The binder, an antibody Fv, covers a patch of strands, loops and a little helix on a C-type lysozyme inhibitor domain-containing protein from Psychrobacter. This surface mixes hydrophobic side chains with lysines and uncharged polar groups.

Target: MKKLLVLTPAVLALAACANNPFVGSDQTGATNQVVNSYTCEGNGKVTAAYAADGSAADLNITMPKFGISNQKVIMTQAVSGSGTRYVNNDNPKMNLQWQTKADYGVISAKLANGKEYSVNCTM

Starting design: VH: EVQLVESGGGLVKPGGSLRLSCAASGFTFSRYAMHWVRQTPEKRLEWVATIYYDGGDKYFPDSVKGRFTISRDNAKNSLYLQMNSLRAEDTAVYYCARFPNVFYFYDDDDDAVWGQGTTVTVSS VL: DIVMTQTPLSLSVTPGQPASISCKSSQRLDNTVDDQDLNWYLQKPGQSPQLLIYYIDLRASGVPDRFSGSGSGTDFTLKISRVEAEDVGVYYCMQYDGGKYTFGGGTKVEIK

All structures and outcomes here are computed predictions, plausible but never measured. Numbering runs sequentially along each chain, without an antibody scheme. Each trial is compared with the working design, the best so far.

Does the heavy-chain Tyr104Gly variant gain or lose affinity?

Prediction: It loses a great deal. In CDR-H3, the tyrosine hydrogen-bonds through its backbone to target Asn91. Glycine could make that bond too, yet the variant cannot be placed reliably. Removing the side chain may leave the loop too flexible.

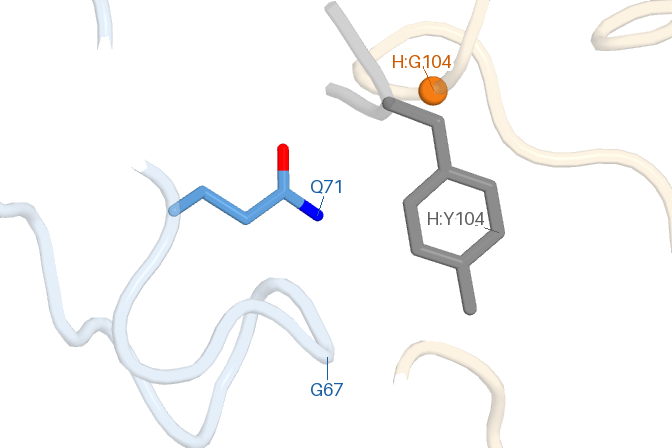
Heavy-chain Tyr104Gly is overlaid on the earlier pose near target Gly67 and Gln71, with the old residue gray, the new orange and the target blue. Dashes in these pictures mark polar contacts in a single prediction; the text follows the consensus of the predictions, so the two can differ.

Is heavy-chain Phe105Leu at least as good as the working design?

Prediction: Yes, it surpasses it and is carried forward. This CDR-H3 phenylalanine lies against target Ile61, Gln71, Val73, Met94 and Leu96, whereas leucine rests on Val73. Reduced contact does not explain the gain, though a smaller hydrophobic group may let the loop settle more easily.

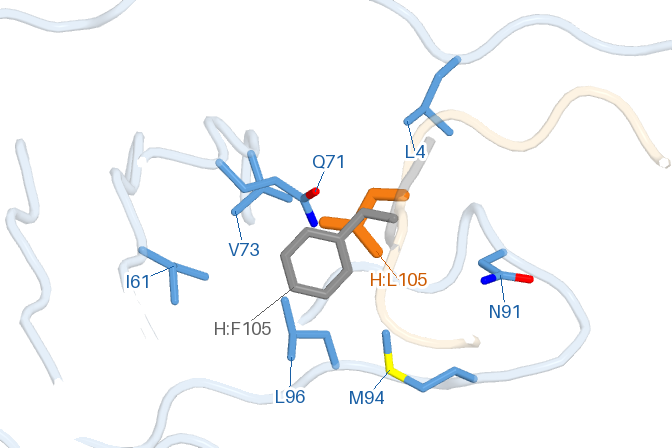
Heavy-chain Phe105Leu is shown among target Ile61, Gln71, Val73, Met94 and Leu96.

Is binding up, down or flat after heavy-chain Leu105Arg?

Prediction: Far down. Leucine covers target Val73, while the arginine variant has no dependable bound structure. A charged group is probably costly to bury on this hydrophobic spot.

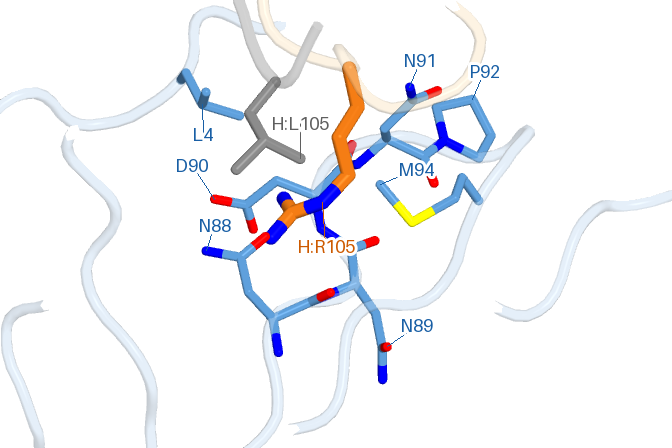
Heavy-chain Leu105Arg is overlaid on the earlier pose near target Asn88, Asn91 and Met94.

Are heavy-chain Phe103Ser and Leu105Asn, with light-chain Val33Phe, tolerated without loss of affinity?

Prediction: No, much affinity is lost. Beforehand, heavy-chain Phe103 nestles among target Phe66, Ala109, Leu111 and Tyr117, and heavy-chain Leu105 meets target Val73. Light-chain Val33, in CDR-L1, touches target Lys65, Phe66 and Tyr117. The variant's placement is uncertain. Making hydrophobic CDR-H3 residues small and polar is a plausible cause, but no swap is isolated.

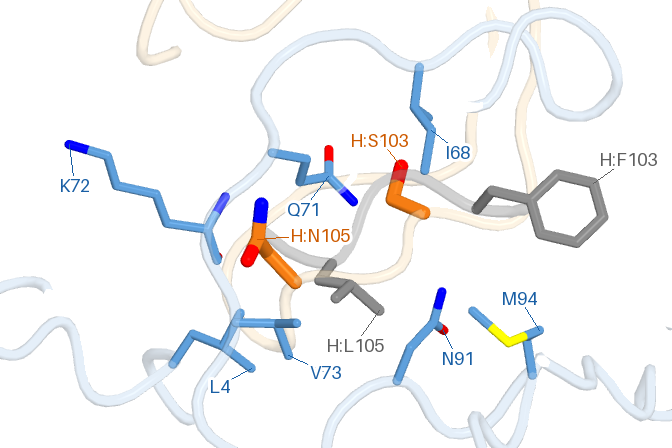
Heavy-chain Phe103Ser and Leu105Asn are overlaid on the earlier pose near target Ile68, Gln71, Val73 and Met94.

What does light-chain Tyr55Phe do to the strength of the complex?

Prediction: Nothing notable, and tyrosine stays. Either CDR-L2 ring leans on target Leu111, and phenylalanine also reaches target Tyr117. The hydroxyl appears dispensable for this nonpolar contact.

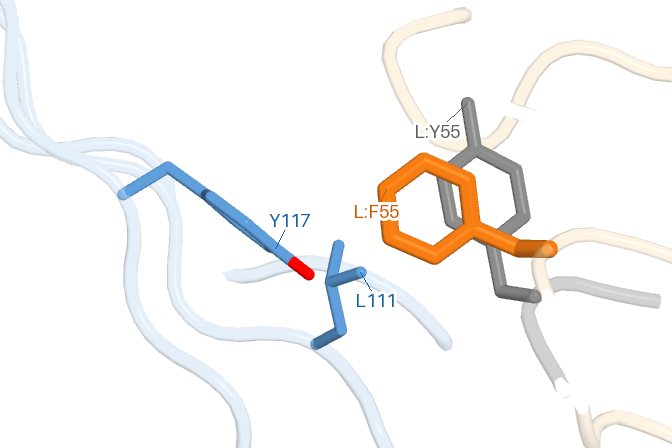
Light-chain Tyr55Phe is shown beside target Leu111 and Tyr117.

Does affinity rise or fall with heavy-chain Tyr104Ala?

Prediction: It falls steeply. The tyrosine now rests against target Ile68 as well as bonding through its backbone to target Asn91. Alanine yields no trustworthy complex. Since it is less flexible than glycine and also fares badly, the large side chain itself probably matters, for packing or for loop shape.

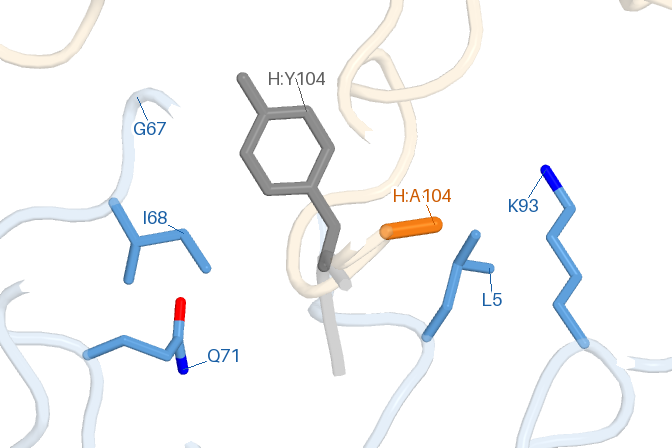
Heavy-chain Tyr104Ala is shown with target Gly67, Ile68 and Gln71.

Does heavy-chain Tyr53Pro measure up to the working design?

Prediction: Yes, it does better and is kept. The CDR-H2 tyrosine hydrogen-bonds to the backbone of target Gly67 and covers target Ile68 and Ser69. Proline only grazes Ser69, but heavy-chain Asp54 gains a hydrogen bond to target Asn70. Proline's restricted backbone may help position this neighbor.

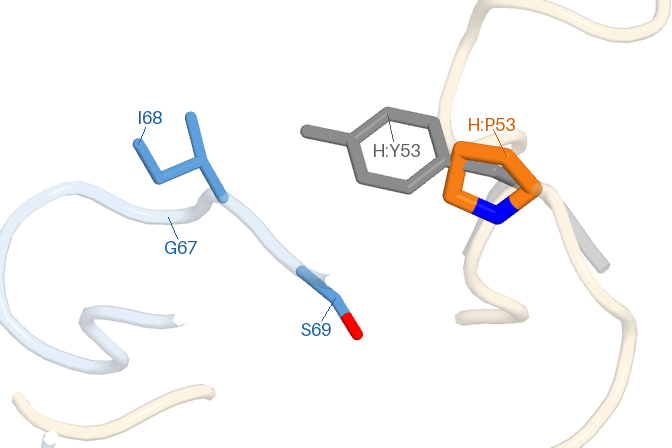
Heavy-chain Tyr53Pro is shown beside target Gly67, Ile68 and Ser69.

Which way does binding move after light-chain Val33Ile?

Prediction: Down. Valine sits against target Tyr117, while isoleucine loses that contact and merely brushes target Lys65 and Ser118. Even an extra methylene seems to disturb the fit of CDR-L1.

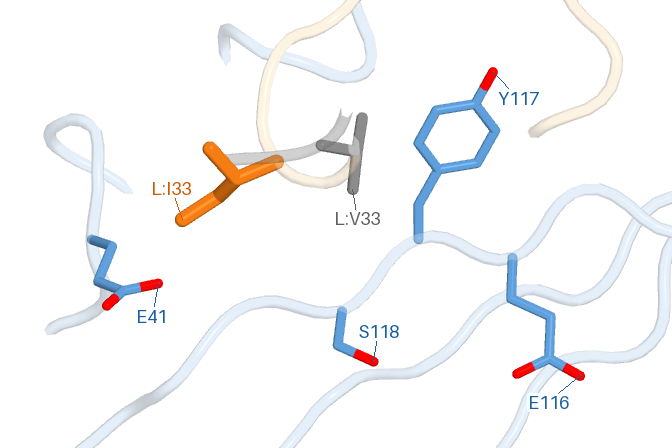
Light-chain Val33Ile is shown with target Glu116, Tyr117 and Ser118.

Can the binder take heavy-chain Phe103Leu without losing affinity?

Prediction: No, the loss is large. Phenylalanine fits among target Phe66, Met94, Ala109, Leu111 and Tyr117, its backbone bonded to target Gln71. With leucine, no convincing binding mode emerges. Hydrophobicity alone appears insufficient, suggesting that this pocket needs a broad, flat ring.

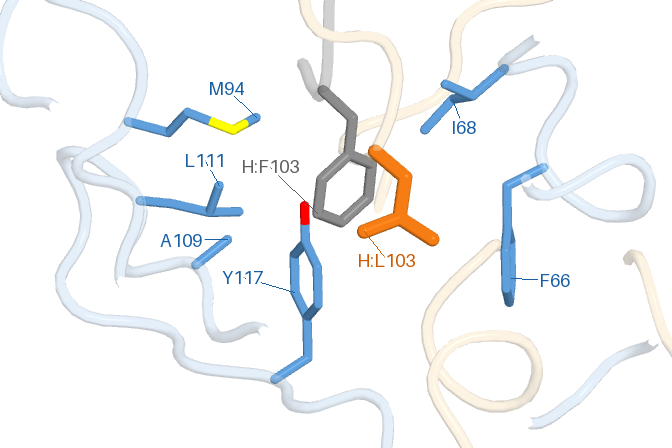
Heavy-chain Phe103Leu is shown among target Phe66, Met94, Ala109, Leu111 and Tyr117.

How do heavy-chain Asn101Asp and light-chain Tyr54Pro and Tyr55Leu affect the complex?

Prediction: They weaken it greatly. Heavy-chain Asn101, in CDR-H3, hydrogen-bonds to the backbone of target Phe66 and Gly67. Light-chain Tyr54, in the framework, bonds to target Lys93, and light-chain Tyr55 meets target Leu111. The variant's contacts cannot be assigned confidently. Aspartate lacks asparagine's hydrogen-bond donor, proline may distort the framework, and leucine removes a ring, so any could contribute.

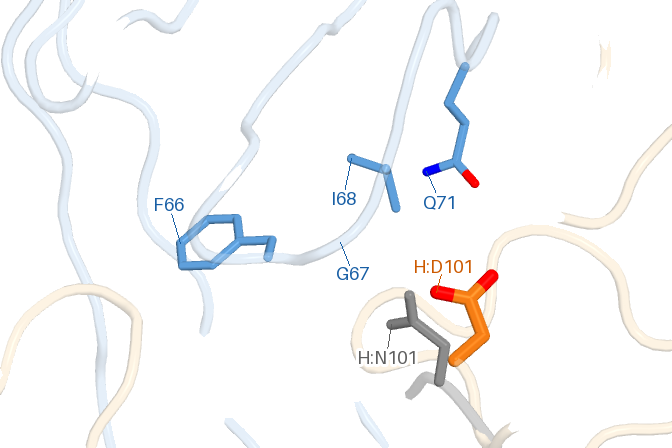
Heavy-chain Asn101Asp is overlaid on the earlier pose near target Phe66, Gly67 and Ile68.

Is affinity gained or lost with heavy-chain Val102Ile and Leu105Gln plus light-chain Tyr55Ile?

Prediction: Lost, by a wide margin. Heavy-chain Ile102 keeps valine's contacts with target Asn91, Lys93 and Leu111 and adds Met94. Heavy-chain Gln105 trades packing against target Met94 for Gln71, and light-chain Ile55 adds target Lys115 and a backbone bond to Asn113. Meanwhile heavy-chain Phe103 loses target Leu111. That disturbance, or polar glutamine against target Val73, may outweigh the additions, but the causes cannot be separated.

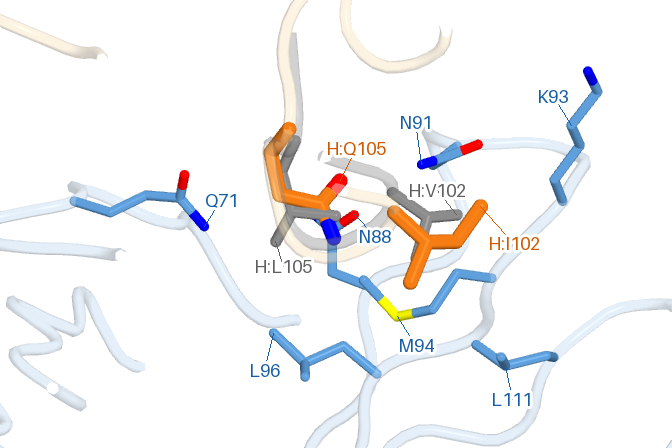
Heavy-chain Leu105Gln and Val102Ile are shown with target Gln71, Asn91, Lys93, Met94 and Leu111.

Does heavy-chain Val102Phe clear the bar set by the working design?

Prediction: No, it falls far short. This CDR-H3 valine touches target Lys93 and Leu111 and bonds through its backbone to target Asn91. Phenylalanine loses that bond and reaches target Phe66, Met94, Ala109 and Leu111, the pocket of heavy-chain Phe103, which in turn exchanges target Tyr117 for Ile68. The adjacent rings probably compete for space.

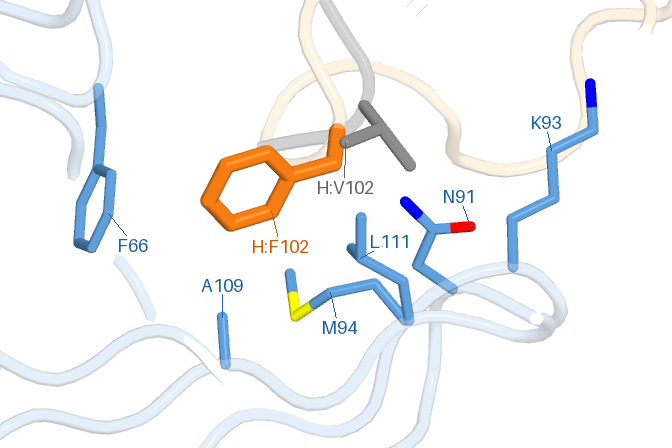
Heavy-chain Val102Phe is shown among target Phe66, Asn91, Met94, Ala109 and Leu111.

Is binding up, down or flat with heavy-chain Phe103Pro and Tyr106Phe plus light-chain Arg59Lys?

Prediction: Sharply down. Heavy-chain Tyr106 in CDR-H3 only skims target Gln71, as light-chain Arg59 in CDR-L2 does target Lys93, whereas heavy-chain Phe103 fills the hydrophobic pocket. The variant finds no reliable placement. Losing that ring is the likeliest cause, though the other swaps may contribute.

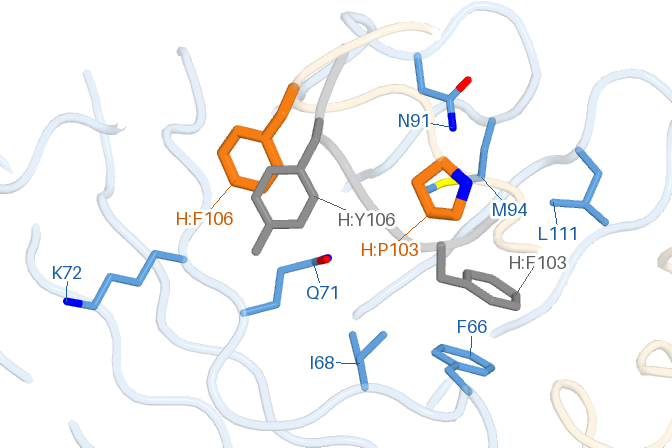
Heavy-chain Phe103Pro and Tyr106Phe are overlaid on the earlier pose near target Phe66, Gln71, Met94 and Leu111.

Is heavy-chain Phe103Arg tolerated with affinity intact?

Prediction: No, affinity drops heavily. Arginine keeps target Phe66 and Tyr117 and adds Ile68, but gives up Met94, Ala109, Leu111 and the backbone bond to Gln71. Heavy-chain Val102 also loses target Asn91 and Lys93. The charged side chain seems unable to replace the ring in this nonpolar pocket.

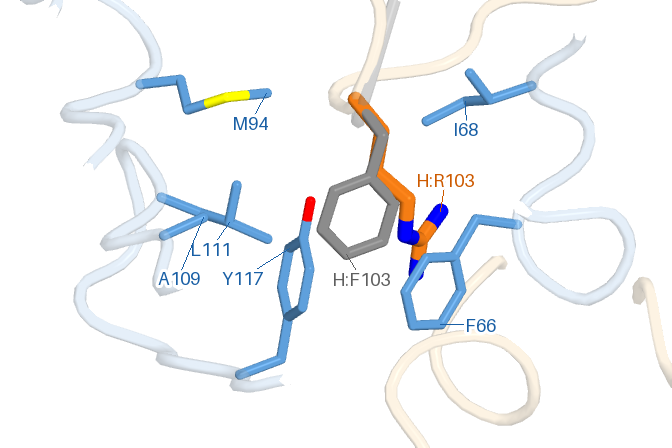
Heavy-chain Phe103Arg is shown among target Phe66, Ile68, Leu111 and Tyr117.

What does heavy-chain Val102Leu do to the strength of the complex?

Prediction: It weakens it. Leucine still meets target Lys93 and Leu111, and light-chain Tyr96 picks up target Pro64, but the backbone bond to target Asn91 disappears. As with phenylalanine here, extra bulk may push the loop out of position.

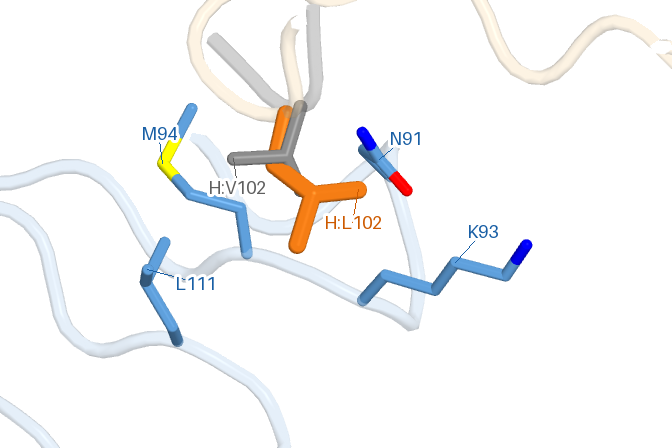
Heavy-chain Val102Leu is shown with target Asn91, Lys93, Met94 and Leu111.

Does the light-chain Thr32Phe variant gain or lose affinity?

Prediction: It loses affinity. The CDR-L1 threonine has no lasting contact, while phenylalanine reaches target Glu41, Gly42 and Lys65. However, heavy-chain Val102 loses target Asn91 and Lys93, and heavy-chain Phe103 loses target Leu111. New contact at the rim apparently unseats the center.

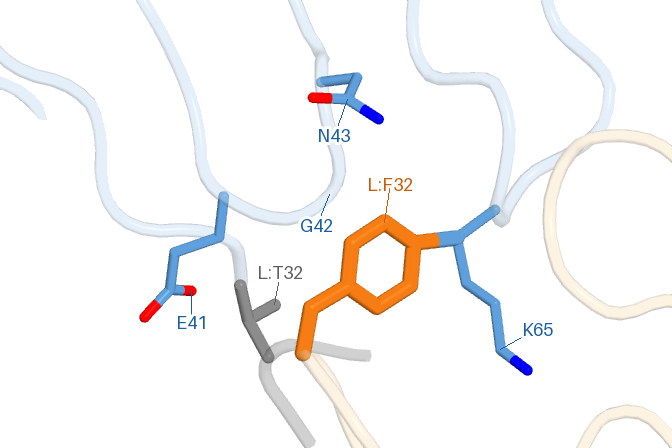
Light-chain Thr32Phe is shown near target Glu41, Gly42 and Lys65, with the old binder overlaid on the new pose.

With light-chain Asp35Val, Gln36His and Asp57Ser, is the binder at least as good as the working design?

Prediction: Yes, it is far better, and all three swaps are kept. In light-chain CDR-L1, Asp35 touches only target Tyr117, while valine also covers target Lys65 and Phe66. Neither residue at light-chain position 36 makes steady contact, and at position 57, in CDR-L2, serine preserves the hydrogen bond to target Asn113.

The binder also shifts. Light-chain Tyr54, Tyr55 and Leu58 gain contacts with target Lys93, Asn113 and Ala112, respectively, while heavy-chain Tyr52, Asp54 and Tyr104 lose theirs with target Ser69, Asn70 and Asn91. Valine plausibly suits the aromatic surface better than a carboxylate, but the gain cannot be assigned to one swap.

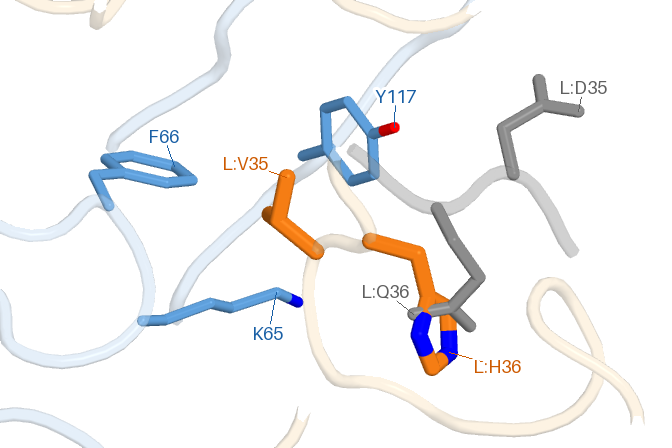
Light-chain Asp35Val and Gln36His are shown near target Lys65, Phe66 and Tyr117, with the old binder overlaid on the new pose.

The best design of the series combines heavy-chain Tyr53Pro and Phe105Leu with light-chain Asp35Val, Gln36His and Asp57Ser. It is predicted to bind far better than the start, with a confidently modelled interface.

Final design: VH: EVQLVESGGGLVKPGGSLRLSCAASGFTFSRYAMHWVRQTPEKRLEWVATIYPDGGDKYFPDSVKGRFTISRDNAKNSLYLQMNSLRAEDTAVYYCARFPNVFYLYDDDDDAVWGQGTTVTVSS VL: DIVMTQTPLSLSVTPGQPASISCKSSQRLDNTVDVHDLNWYLQKPGQSPQLLIYYISLRASGVPDRFSGSGSGTDFTLKISRVEAEDVGVYYCMQYDGGKYTFGGGTKVEIK

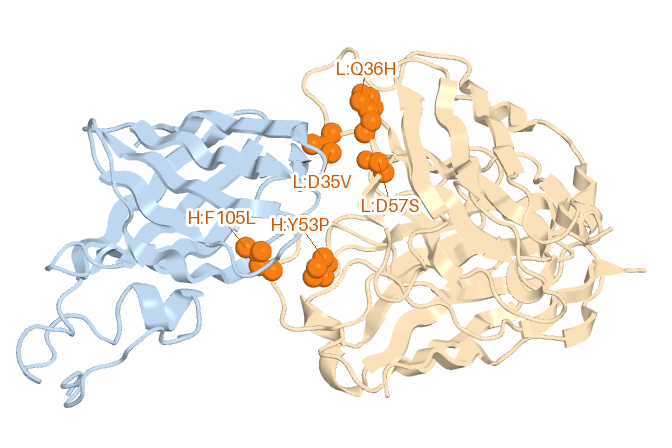
The whole final complex shows the target in pale blue, the binder in pale orange and the side chains that differ from the start as orange spheres.

What does this target want from a binder?

The predictions favor an interface centered on heavy-chain CDR-H3: compact Val102 bonded through its backbone to target Asn91, aromatic Phe103 among target Phe66, Ala109, Leu111 and Tyr117, bulky Tyr104 against target Ile68, and medium-sized, hydrophobic Leu105 on target Val73 and Met94. Around this core, heavy-chain Asn101 hydrogen-bonds to the target backbone, heavy-chain Asp111 forms a salt bridge with target Lys93, and proline is preferred to tyrosine at heavy-chain position 53.

On the light chain, they accept tyrosine or phenylalanine at position 55 against target Leu111. They also favor, as a set, hydrophobic Val35 over the target's aromatic rings, His36, and small, polar Ser57 beside target Asn113.

They disfavor arginine at heavy-chain positions 103 and 105, loss of the rings at 103 and 104, and larger residues at 102. Extra bulk at light-chain positions 32 and 33 also fares poorly, and new contacts appear to be worth little when they displace the core.